# Changes to a minibinder against 2-C-methyl-D-erythritol 4-phosphate cytidylyltransferase

The target is 2-C-methyl-D-erythritol 4-phosphate cytidylyltransferase from Bifidobacterium bifidum, possibly a single domain of it.

Target sequence: MTPNPRTICIDVDNTLGDYTGALRRYVQDRWGDKYTCPDPTDYDFSWTPGWPFTGRPDRFRKVHSKAVDNGLYELELAYPHADEALRLIHDAGWRIIIATARKDDGGALPVWLADNHIPYDGIHYGDKLDVRASVLVDDRPDTIRAGVAAGLHVFKPAHEYCQWGGGIVFRDWMDVPCLLEVL

Starting binder sequence: MSRRRRRFLAERRQARALFAPFRKLLQEARRAFEAQGMSGEDFHALQEALLQLLQPEFDQFHEQMERR

Every structure, and every gain, loss or lack of effect described here, is a computed estimate rather than a measurement.

## Mutant 1

The binder's second helix takes two changes, phenylalanine 58 to glutamine and aspartate 59 to glutamate. Phe58 rests against the target's Asp175 and Leu179, and Asp59 forms a salt bridge with target Arg171.

When introduced into this binder, the pair is predicted to impair binding severely, and the starting design is kept. The mutant cannot be placed reliably on the target. A polar amide may be a poor substitute for a hydrophobic ring, though the longer acid could also be responsible.

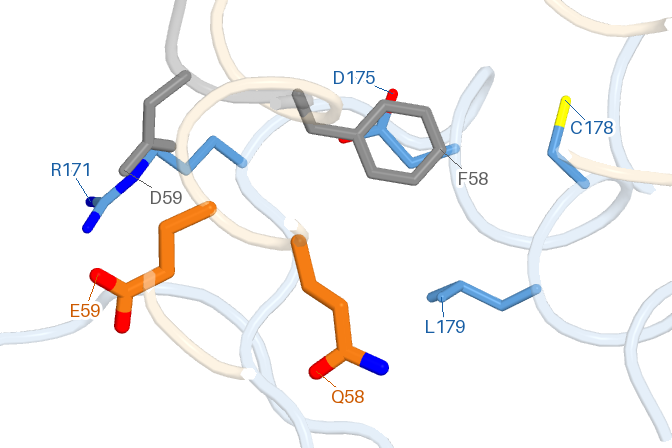
Phenylalanine 58 to glutamine and aspartate 59 to glutamate, laid onto the earlier pose near target Arg171, Asp175 and Leu179, with old side chains gray, new ones orange and target residues blue. Each close-up shows one of several predicted models, with close polar atoms joined by dashes; the description keeps to bonds found in a majority of the models.

## Mutant 2

The changes are histidine 44 to phenylalanine and phenylalanine 58 to leucine, both in the second helix. His44 hydrogen-bonds to the target's His153, while Phe58 meets target Asp175 and Leu179.

Bearing these substitutions, the binder is predicted to bind much more strongly, and it becomes the best design so far. Phe44 spreads across the target's Gly151, Leu152 and His153, and Leu58 retains only Asp175. Broader nonpolar coverage at position 44 plausibly outweighs the lost hydrogen bond, but neither change is tested alone.

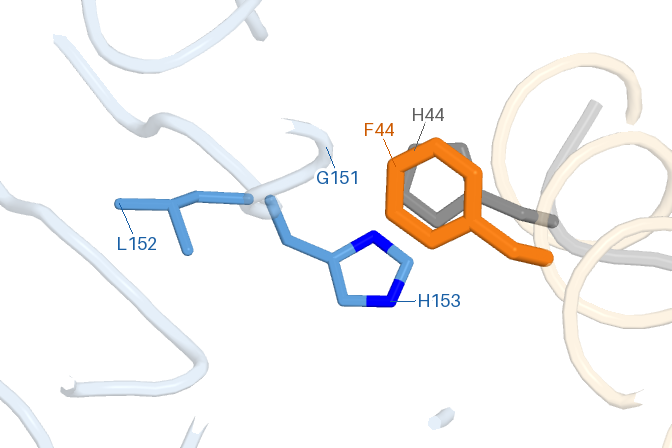
Histidine 44 to phenylalanine beside target Gly151, Leu152 and His153.

## Mutant 3

Here the first helix takes glutamate 11 to methionine, and the second phenylalanine 44 to glutamine. Glu11 only grazes the target's His81 and Met174, whereas Phe44 covers target Gly151 through His153.

Predicted affinity for this variant goes down, so both changes are dropped. Met11 reaches the target's Asp172 and Met174. Gln44 hydrogen-bonds to the backbone of target Gly151 and still meets His153, but leaves Leu152. As with histidine, a polar group seems to serve this patch less well than phenylalanine, although Met11 may contribute.

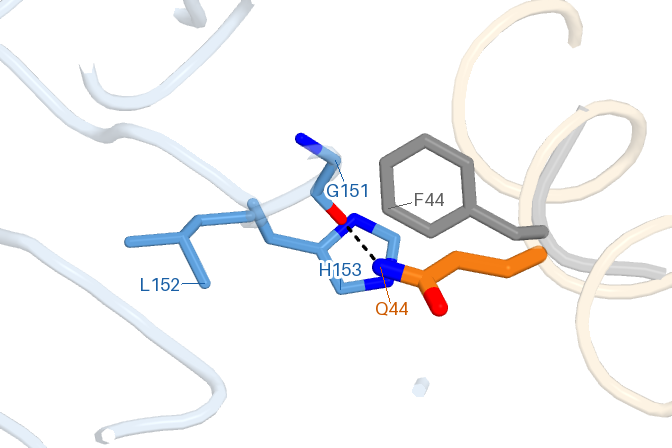
Phenylalanine 44 to glutamine beside target Gly151, Leu152 and His153.

## Mutant 4

The first helix takes arginine 12 to histidine, alanine 20 to arginine and alanine 32 to glutamate. Arg12 lies against the target's Leu88 and Met174 and pairs with its Glu181. Neither alanine makes a lasting target contact.

Predicted affinity after these changes is improved, and all three enter the best design so far. His12 sits against target Leu88 and Pro177, while Arg20 and Glu32 stay off the target. Binder Phe8 gains target Ala85, and binder Arg16 gains Cys178. A compact ring may suit this largely nonpolar spot, though the credit belongs to the set.

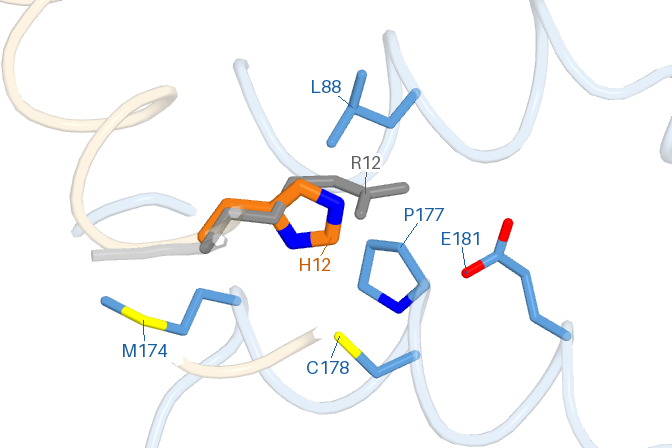
Arginine 12 to histidine among target Leu88, Met174, Pro177 and Glu181.

## Mutant 5

The second helix takes leucine 54 to alanine and glutamate 66 to aspartate. Neither original residue touches the target consistently.

Relative to the best design so far, predicted affinity is roughly maintained, and the changes are not adopted. The replacements also stay clear of the target. Elsewhere, binder Leu26 and Leu51 gain nonpolar contacts while binder Gln52 and Gln55 lose hydrogen bonds to the target backbone, shifts that may offset each other.

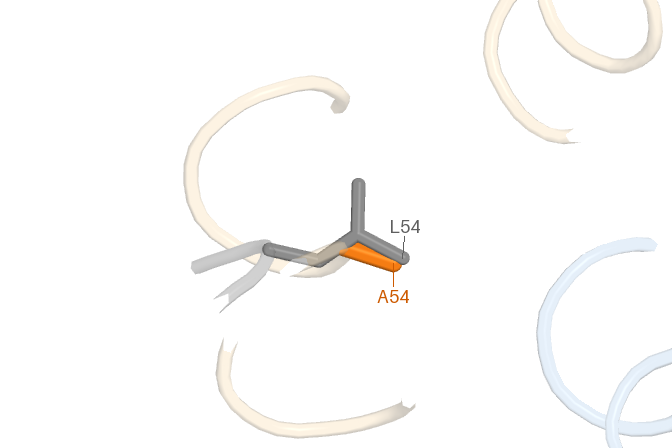
Leucine 54 to alanine, with no target residue near enough to draw.

## Mutant 6

This mutant combines leucine 9 to tyrosine in the first helix with glutamine 52 to arginine and glutamate 66 to aspartate in the second. Leu9 brushes the target's Leu88, Gln52 hydrogen-bonds to the backbone of target Gly167 and lies on Ile168, and Glu66 has no regular partner.

Together, the changes are predicted to impair binding and are set aside. Tyr9 meets target Glu84 and Leu88, and Asp66 stays free. Arg52 keeps target Ile168 but loses the hydrogen bond, as does binder Gln55 at target Val169. Arginine may be too long to engage this backbone.

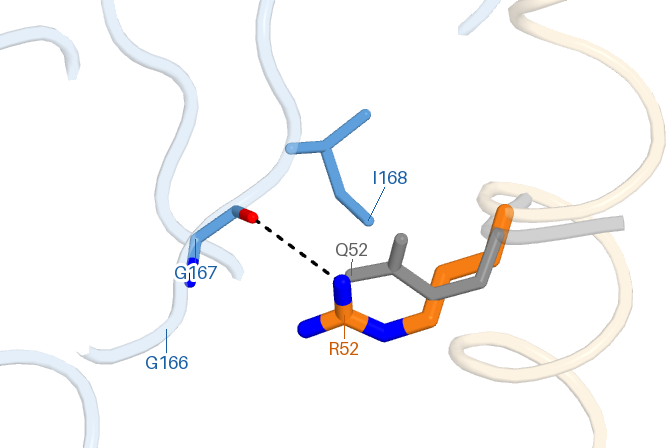
Glutamine 52 to arginine beside target Gly166, Gly167 and Ile168.

## Mutant 7

The first helix takes arginine 4 to tryptophan, histidine 12 to asparagine and arginine 16 to histidine. Arg4 forms salt bridges with the target's Asp83 and Glu84. His12 contacts target Leu88 and Pro177, and Arg16 lies along target Cys178 and pairs with Glu181.

With these substitutions, the binder is expected to bind far less strongly, and none is kept. Trp4 moves to target His81, Asn12 makes only glancing contacts, and His16 keeps its neighbors without the salt bridge. Losing charge pairing and packing together probably accounts for the drop.

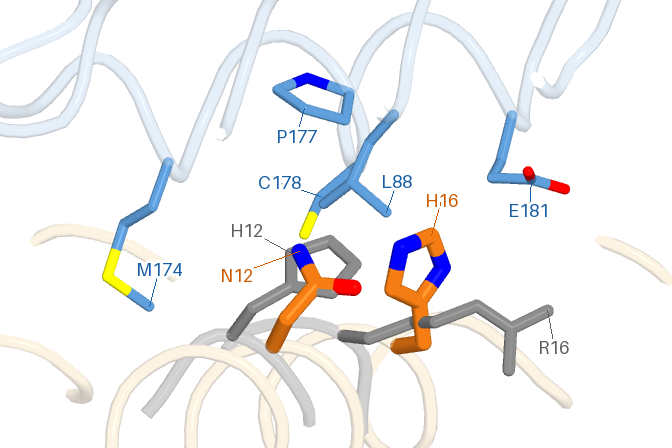
Histidine 12 to asparagine and arginine 16 to histidine near target Leu88, Pro177, Cys178 and Glu181.

## Mutant 8

The changes are arginine 16 to alanine and phenylalanine 19 to serine in the first helix, and glutamine 47 to valine in the second. Arg16 meets the target's Cys178 and Glu181, and Phe19 covers its Cys178, Leu179 and Val182. Gln47 hydrogen-bonds to target His153 and the Leu183 backbone.

Predicted affinity falls sharply, leaving the best design so far in place. No dependable bound arrangement emerges. Serine cannot cover a hydrophobic patch as phenylalanine does, and valine has no side-chain hydrogen bonds to offer, so several losses probably compound.

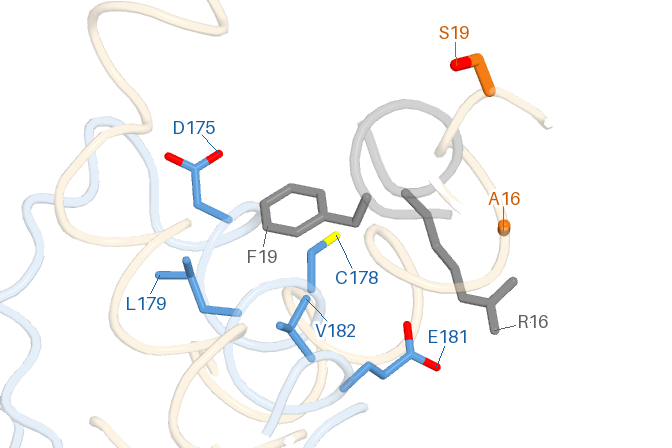
Phenylalanine 19 to serine and arginine 16 to alanine, laid onto the earlier pose near target Cys178, Leu179, Glu181 and Val182.

## Mutant 9

This mutant has arginine 5 to lysine and leucine 9 to proline in the first helix, plus phenylalanine 61 to tyrosine in the second. Arg5 pairs with the target's Glu84 but lies near its like-charged Arg87. Leu9 and Phe61 lightly touch target Leu88 and Met174, respectively.

Computed affinity afterward is essentially unchanged, and the mutant is not carried forward. Lys5 skims target Asp91 and Ala92, Pro9 meets Met174, and Tyr61 has no stable contact. Binder Arg4 loses its salt bridges, while binder Phe8, His12 and Phe22 gain packing. The helix's tip seems adaptable, even to proline, which usually disrupts helices.

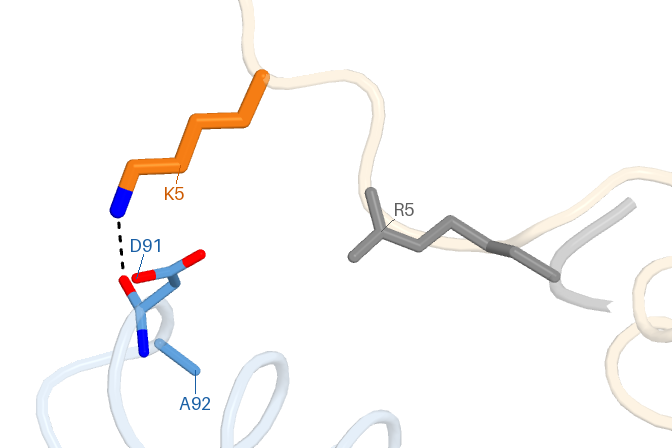
Arginine 5 to lysine near target Asp91 and Ala92, with the old binder laid onto the new pose.

## Mutant 10

The first helix takes arginine 5 to tyrosine and phenylalanine 8 to leucine, and the second glutamate 48 to lysine. Arg5 pairs with the target's Glu84, and Phe8 nestles among its His81, Glu84, Ala85, Leu88 and Met174. Glu48 hydrogen-bonds to target His153.

Against the best design so far, predicted affinity decreases greatly, and the changes are discarded. Tyr5 hydrogen-bonds to target Glu84, Leu8 no longer reaches Ala85 or Leu88, and Lys48 hardly meets the target. Binder Arg4 also loses its salt bridges. Leucine may underfill the site around position 8, though its effect is not isolated.

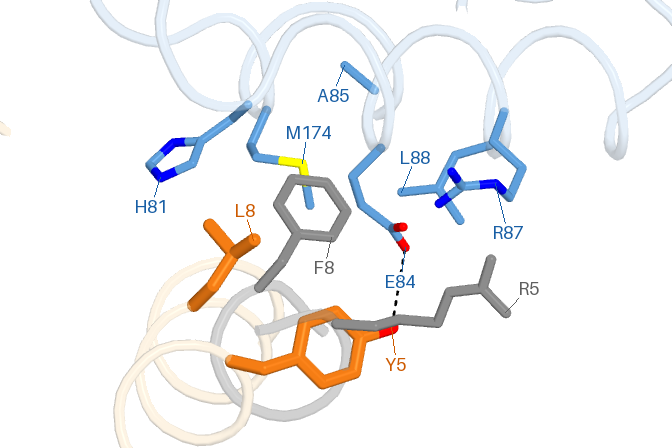
Phenylalanine 8 to leucine and arginine 5 to tyrosine near target His81, Glu84, Ala85, Leu88 and Met174.

## Mutant 11

The changes are leucine 9 to tyrosine and arginine 13 to alanine, a turn apart in the first helix. Leu9 just reaches the target's Leu88, and Arg13 makes no persistent contact.

In this binder, the pair is predicted to weaken binding and is not retained. Tyr9 sits more fully on target Leu88, and Ala13 stays off the target. These contacts do not explain the decline.

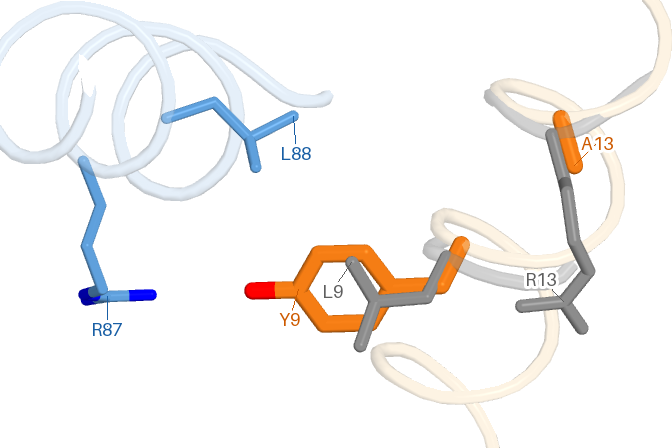
Leucine 9 to tyrosine and arginine 13 to alanine, with target Arg87 and Leu88.

## Mutant 12

The first helix takes arginine 16 to glutamate and leucine 26 to phenylalanine, and the second glutamate 48 to leucine. Arg16 touches the target's Cys178 and pairs with its Glu181. Leu26 rests on target Val182, and Glu48 hydrogen-bonds to target His153.

Bearing these substitutions, the binder is predicted to bind with about the same strength, so the best design so far stands. Phe26 keeps target Val182, while Glu16 and Leu48 retain only faint contacts. Neither the Arg16 salt bridge nor the Glu48 hydrogen bond appears essential, which suggests that other changes matter in mutants 7, 8 and 10.

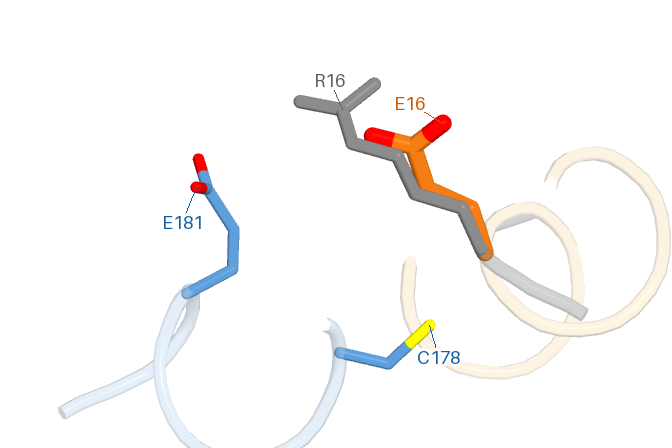
Arginine 16 to glutamate beside target Cys178 and Glu181.

## Mutant 13

Leucine 9 to tyrosine is paired with glutamate 34 to aspartate, both in the first helix. Leu9 grazes the target's Leu88, and Glu34 has no steady partner.

Predicted affinity for this variant goes down, and neither change is kept. Tyr9 leans on target Leu88, and Asp34 remains free. Binder Gln52 and Gln55 lose their bonds to the target backbone, but that also happens without cost in mutant 5, so the cause is unclear.

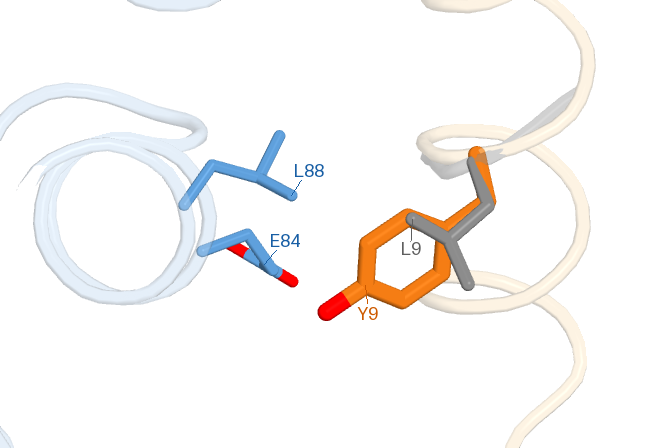
Leucine 9 to tyrosine near target Glu84 and Leu88.

## Mutant 14

This mutant has leucine 9 to tyrosine in the first helix and glutamine 52 to arginine in the second. Leu9 brushes the target's Leu88, while Gln52 engages the target's Gly167 backbone and Ile168.

Modelled affinity after these changes is greatly reduced, and both are dropped. Tyr9 meets target Leu88, and Arg52 again keeps Ile168 without the hydrogen bond. Arginine probably fits poorly here, but the contacts do not show why the loss exceeds that of mutant 6, which differs only by binder Asp66.

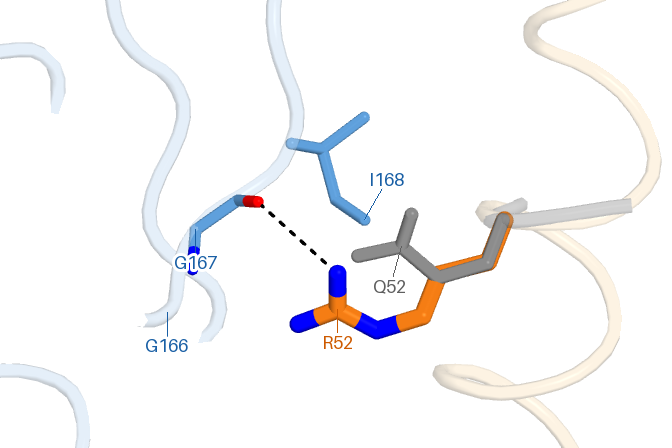
Glutamine 52 to arginine next to target Gly166, Gly167 and Ile168.

## Mutant 15

The first helix takes leucine 9 to tyrosine, and the second leucine 54 to alanine. Leu9 lightly touches the target's Leu88, and Leu54 has no lasting contact.

Predicted affinity holds near that of the best design so far, which stays in place. Tyr9 lies on target Leu88, and Ala54 skims Leu179. Binder Leu26 and Leu50 gain contacts with target Leu183 and Val182, respectively. Tyr9 is thus tolerable in this setting, perhaps because the smaller residue 54 lets the helices settle differently.

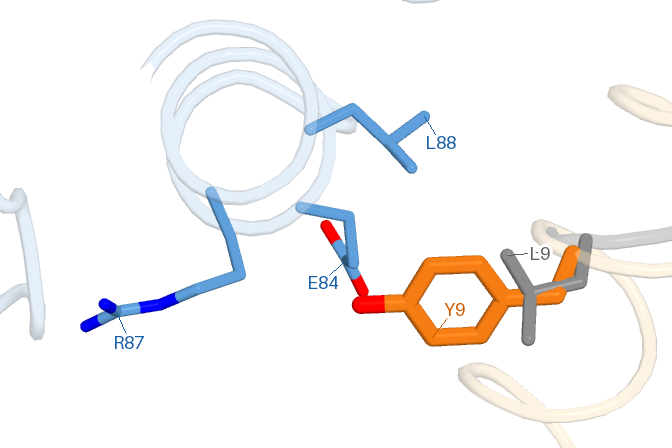
Leucine 9 to tyrosine near target Glu84, Arg87 and Leu88.

## Mutant 16

The changes are leucine 26 to histidine in the first helix, and glutamine 47 to glutamate and leucine 58 to tyrosine in the second. Leu26 rests on the target's Val182, Gln47 bonds to its His153 and Leu183 backbone, and Leu58 meets its Asp175.

When introduced together, they are predicted to impair binding severely and are not adopted. His26 hydrogen-bonds to the backbone of target Val182, and Tyr58 to Asp175 and the Arg171 backbone. Glu47 keeps target His153 but loses Leu183, plausibly because a carboxylate cannot donate a hydrogen bond. The new bonds may not repay the cost of burying polar groups.

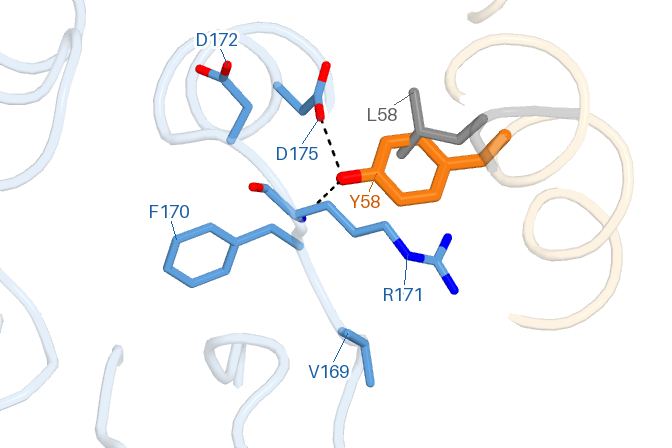
Leucine 58 to tyrosine near target Phe170, Arg171 and Asp175.

## Mutant 17

This mutant carries arginine 5 to glutamate in the first helix, methionine 38 to leucine in the loop and glutamine 60 to arginine in the second helix. Arg5 pairs with the target's Glu84 close to its Arg87, and the other two make no regular contact.

With these substitutions, the binder is expected to bind much less strongly, and none is retained. Glu5 forms a salt bridge with target Arg87 in place of Glu84, while Leu38 and Arg60 stay away. Negative charge may sit badly near the target's Asp83 and Glu84, though the distant changes could affect the binder's fold.

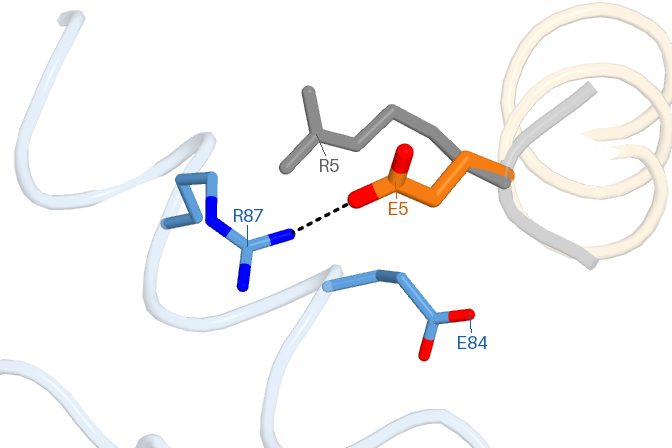
Arginine 5 to glutamate beside target Glu84 and Arg87.

## Mutant 18

The first helix takes phenylalanine 8 to tyrosine and glutamate 11 to leucine, and the second aspartate 59 to phenylalanine. Phe8 sits among the target's His81, Glu84, Ala85, Leu88 and Met174. Glu11 touches target Met174, and Asp59 pairs with target Arg171.

Predicted affinity drops steeply, and the changes are set aside. The binder shifts on the target. Tyr8 keeps only target His81 and hydrogen-bonds to Asp172, Leu11 loses contact, and Phe59 lies along target Val169 through Arg171 with no salt bridge. The added hydroxyl may draw ring 8 out of its site, but all three changes could contribute.

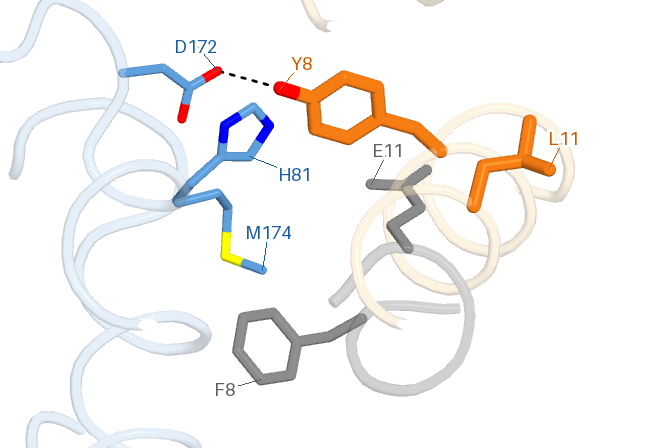
Phenylalanine 8 to tyrosine and glutamate 11 to leucine near target His81, Asp172 and Met174, with the old binder laid onto the new pose.

## The final design and what the target favors

The best design overall is mutant 4. It carries histidine 44 to phenylalanine and phenylalanine 58 to leucine from mutant 2, plus arginine 12 to histidine, alanine 20 to arginine and alanine 32 to glutamate. It is predicted to bind far more strongly than the starting design, with a confidently modelled interface.

Final binder sequence: MSRRRRRFLAEHRQARALFRPFRKLLQEARREFEAQGMSGEDFFALQEALLQLLQPELDQFHEQMERR

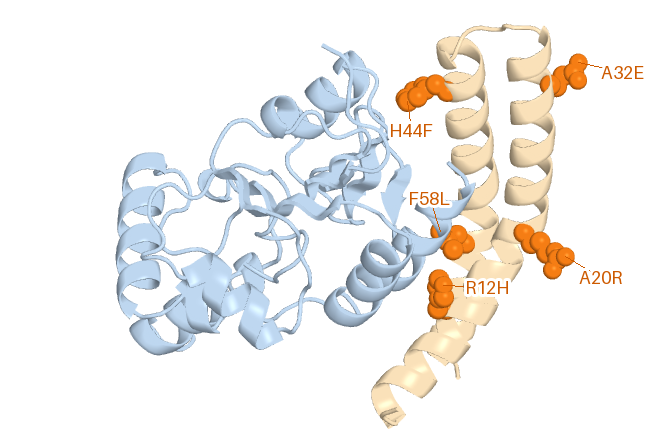
The final complex, with the target pale blue, the binder pale orange and side chains that differ from the start as orange spheres.

Because changes come in groups, preferences at single positions are inferences. The predictions favor a hydrophobic face on the binder: Phe8 against the target's Ala85, Leu88 and Met174, Phe19 over its Cys178, Leu179 and Val182, and Phe44 across its Gly151 through His153. Leucine or phenylalanine at binder position 26 covers target Val182, Leu51 meets target Ile168 and Val182, and Leu58 lies by target Asp175. A compact His12 suits the target's Leu88 and Pro177.

Around this face, they favor binder Gln47 and Gln52 for hydrogen bonds to the target backbone, Asp59 opposite target Arg171, and positive charge at binder positions 4 and 5 near target Asp83 and Glu84. Binder Arg23, Arg30, Gln55 and His62 add polar contacts but are never varied. Binder positions 16, 48, 54, 61 and 66 can accept some substitutions.

The predictions argue against polar replacements at binder positions 19, 26, 44 and 58, leucine or tyrosine at 8, glutamate at 5, arginine at 52, and replacing Gln47 or Asp59. Tyrosine at 9 adds contact but never comes with a predicted gain, and extra hydrogen bonds appear to be poor compensation for lost hydrophobic packing.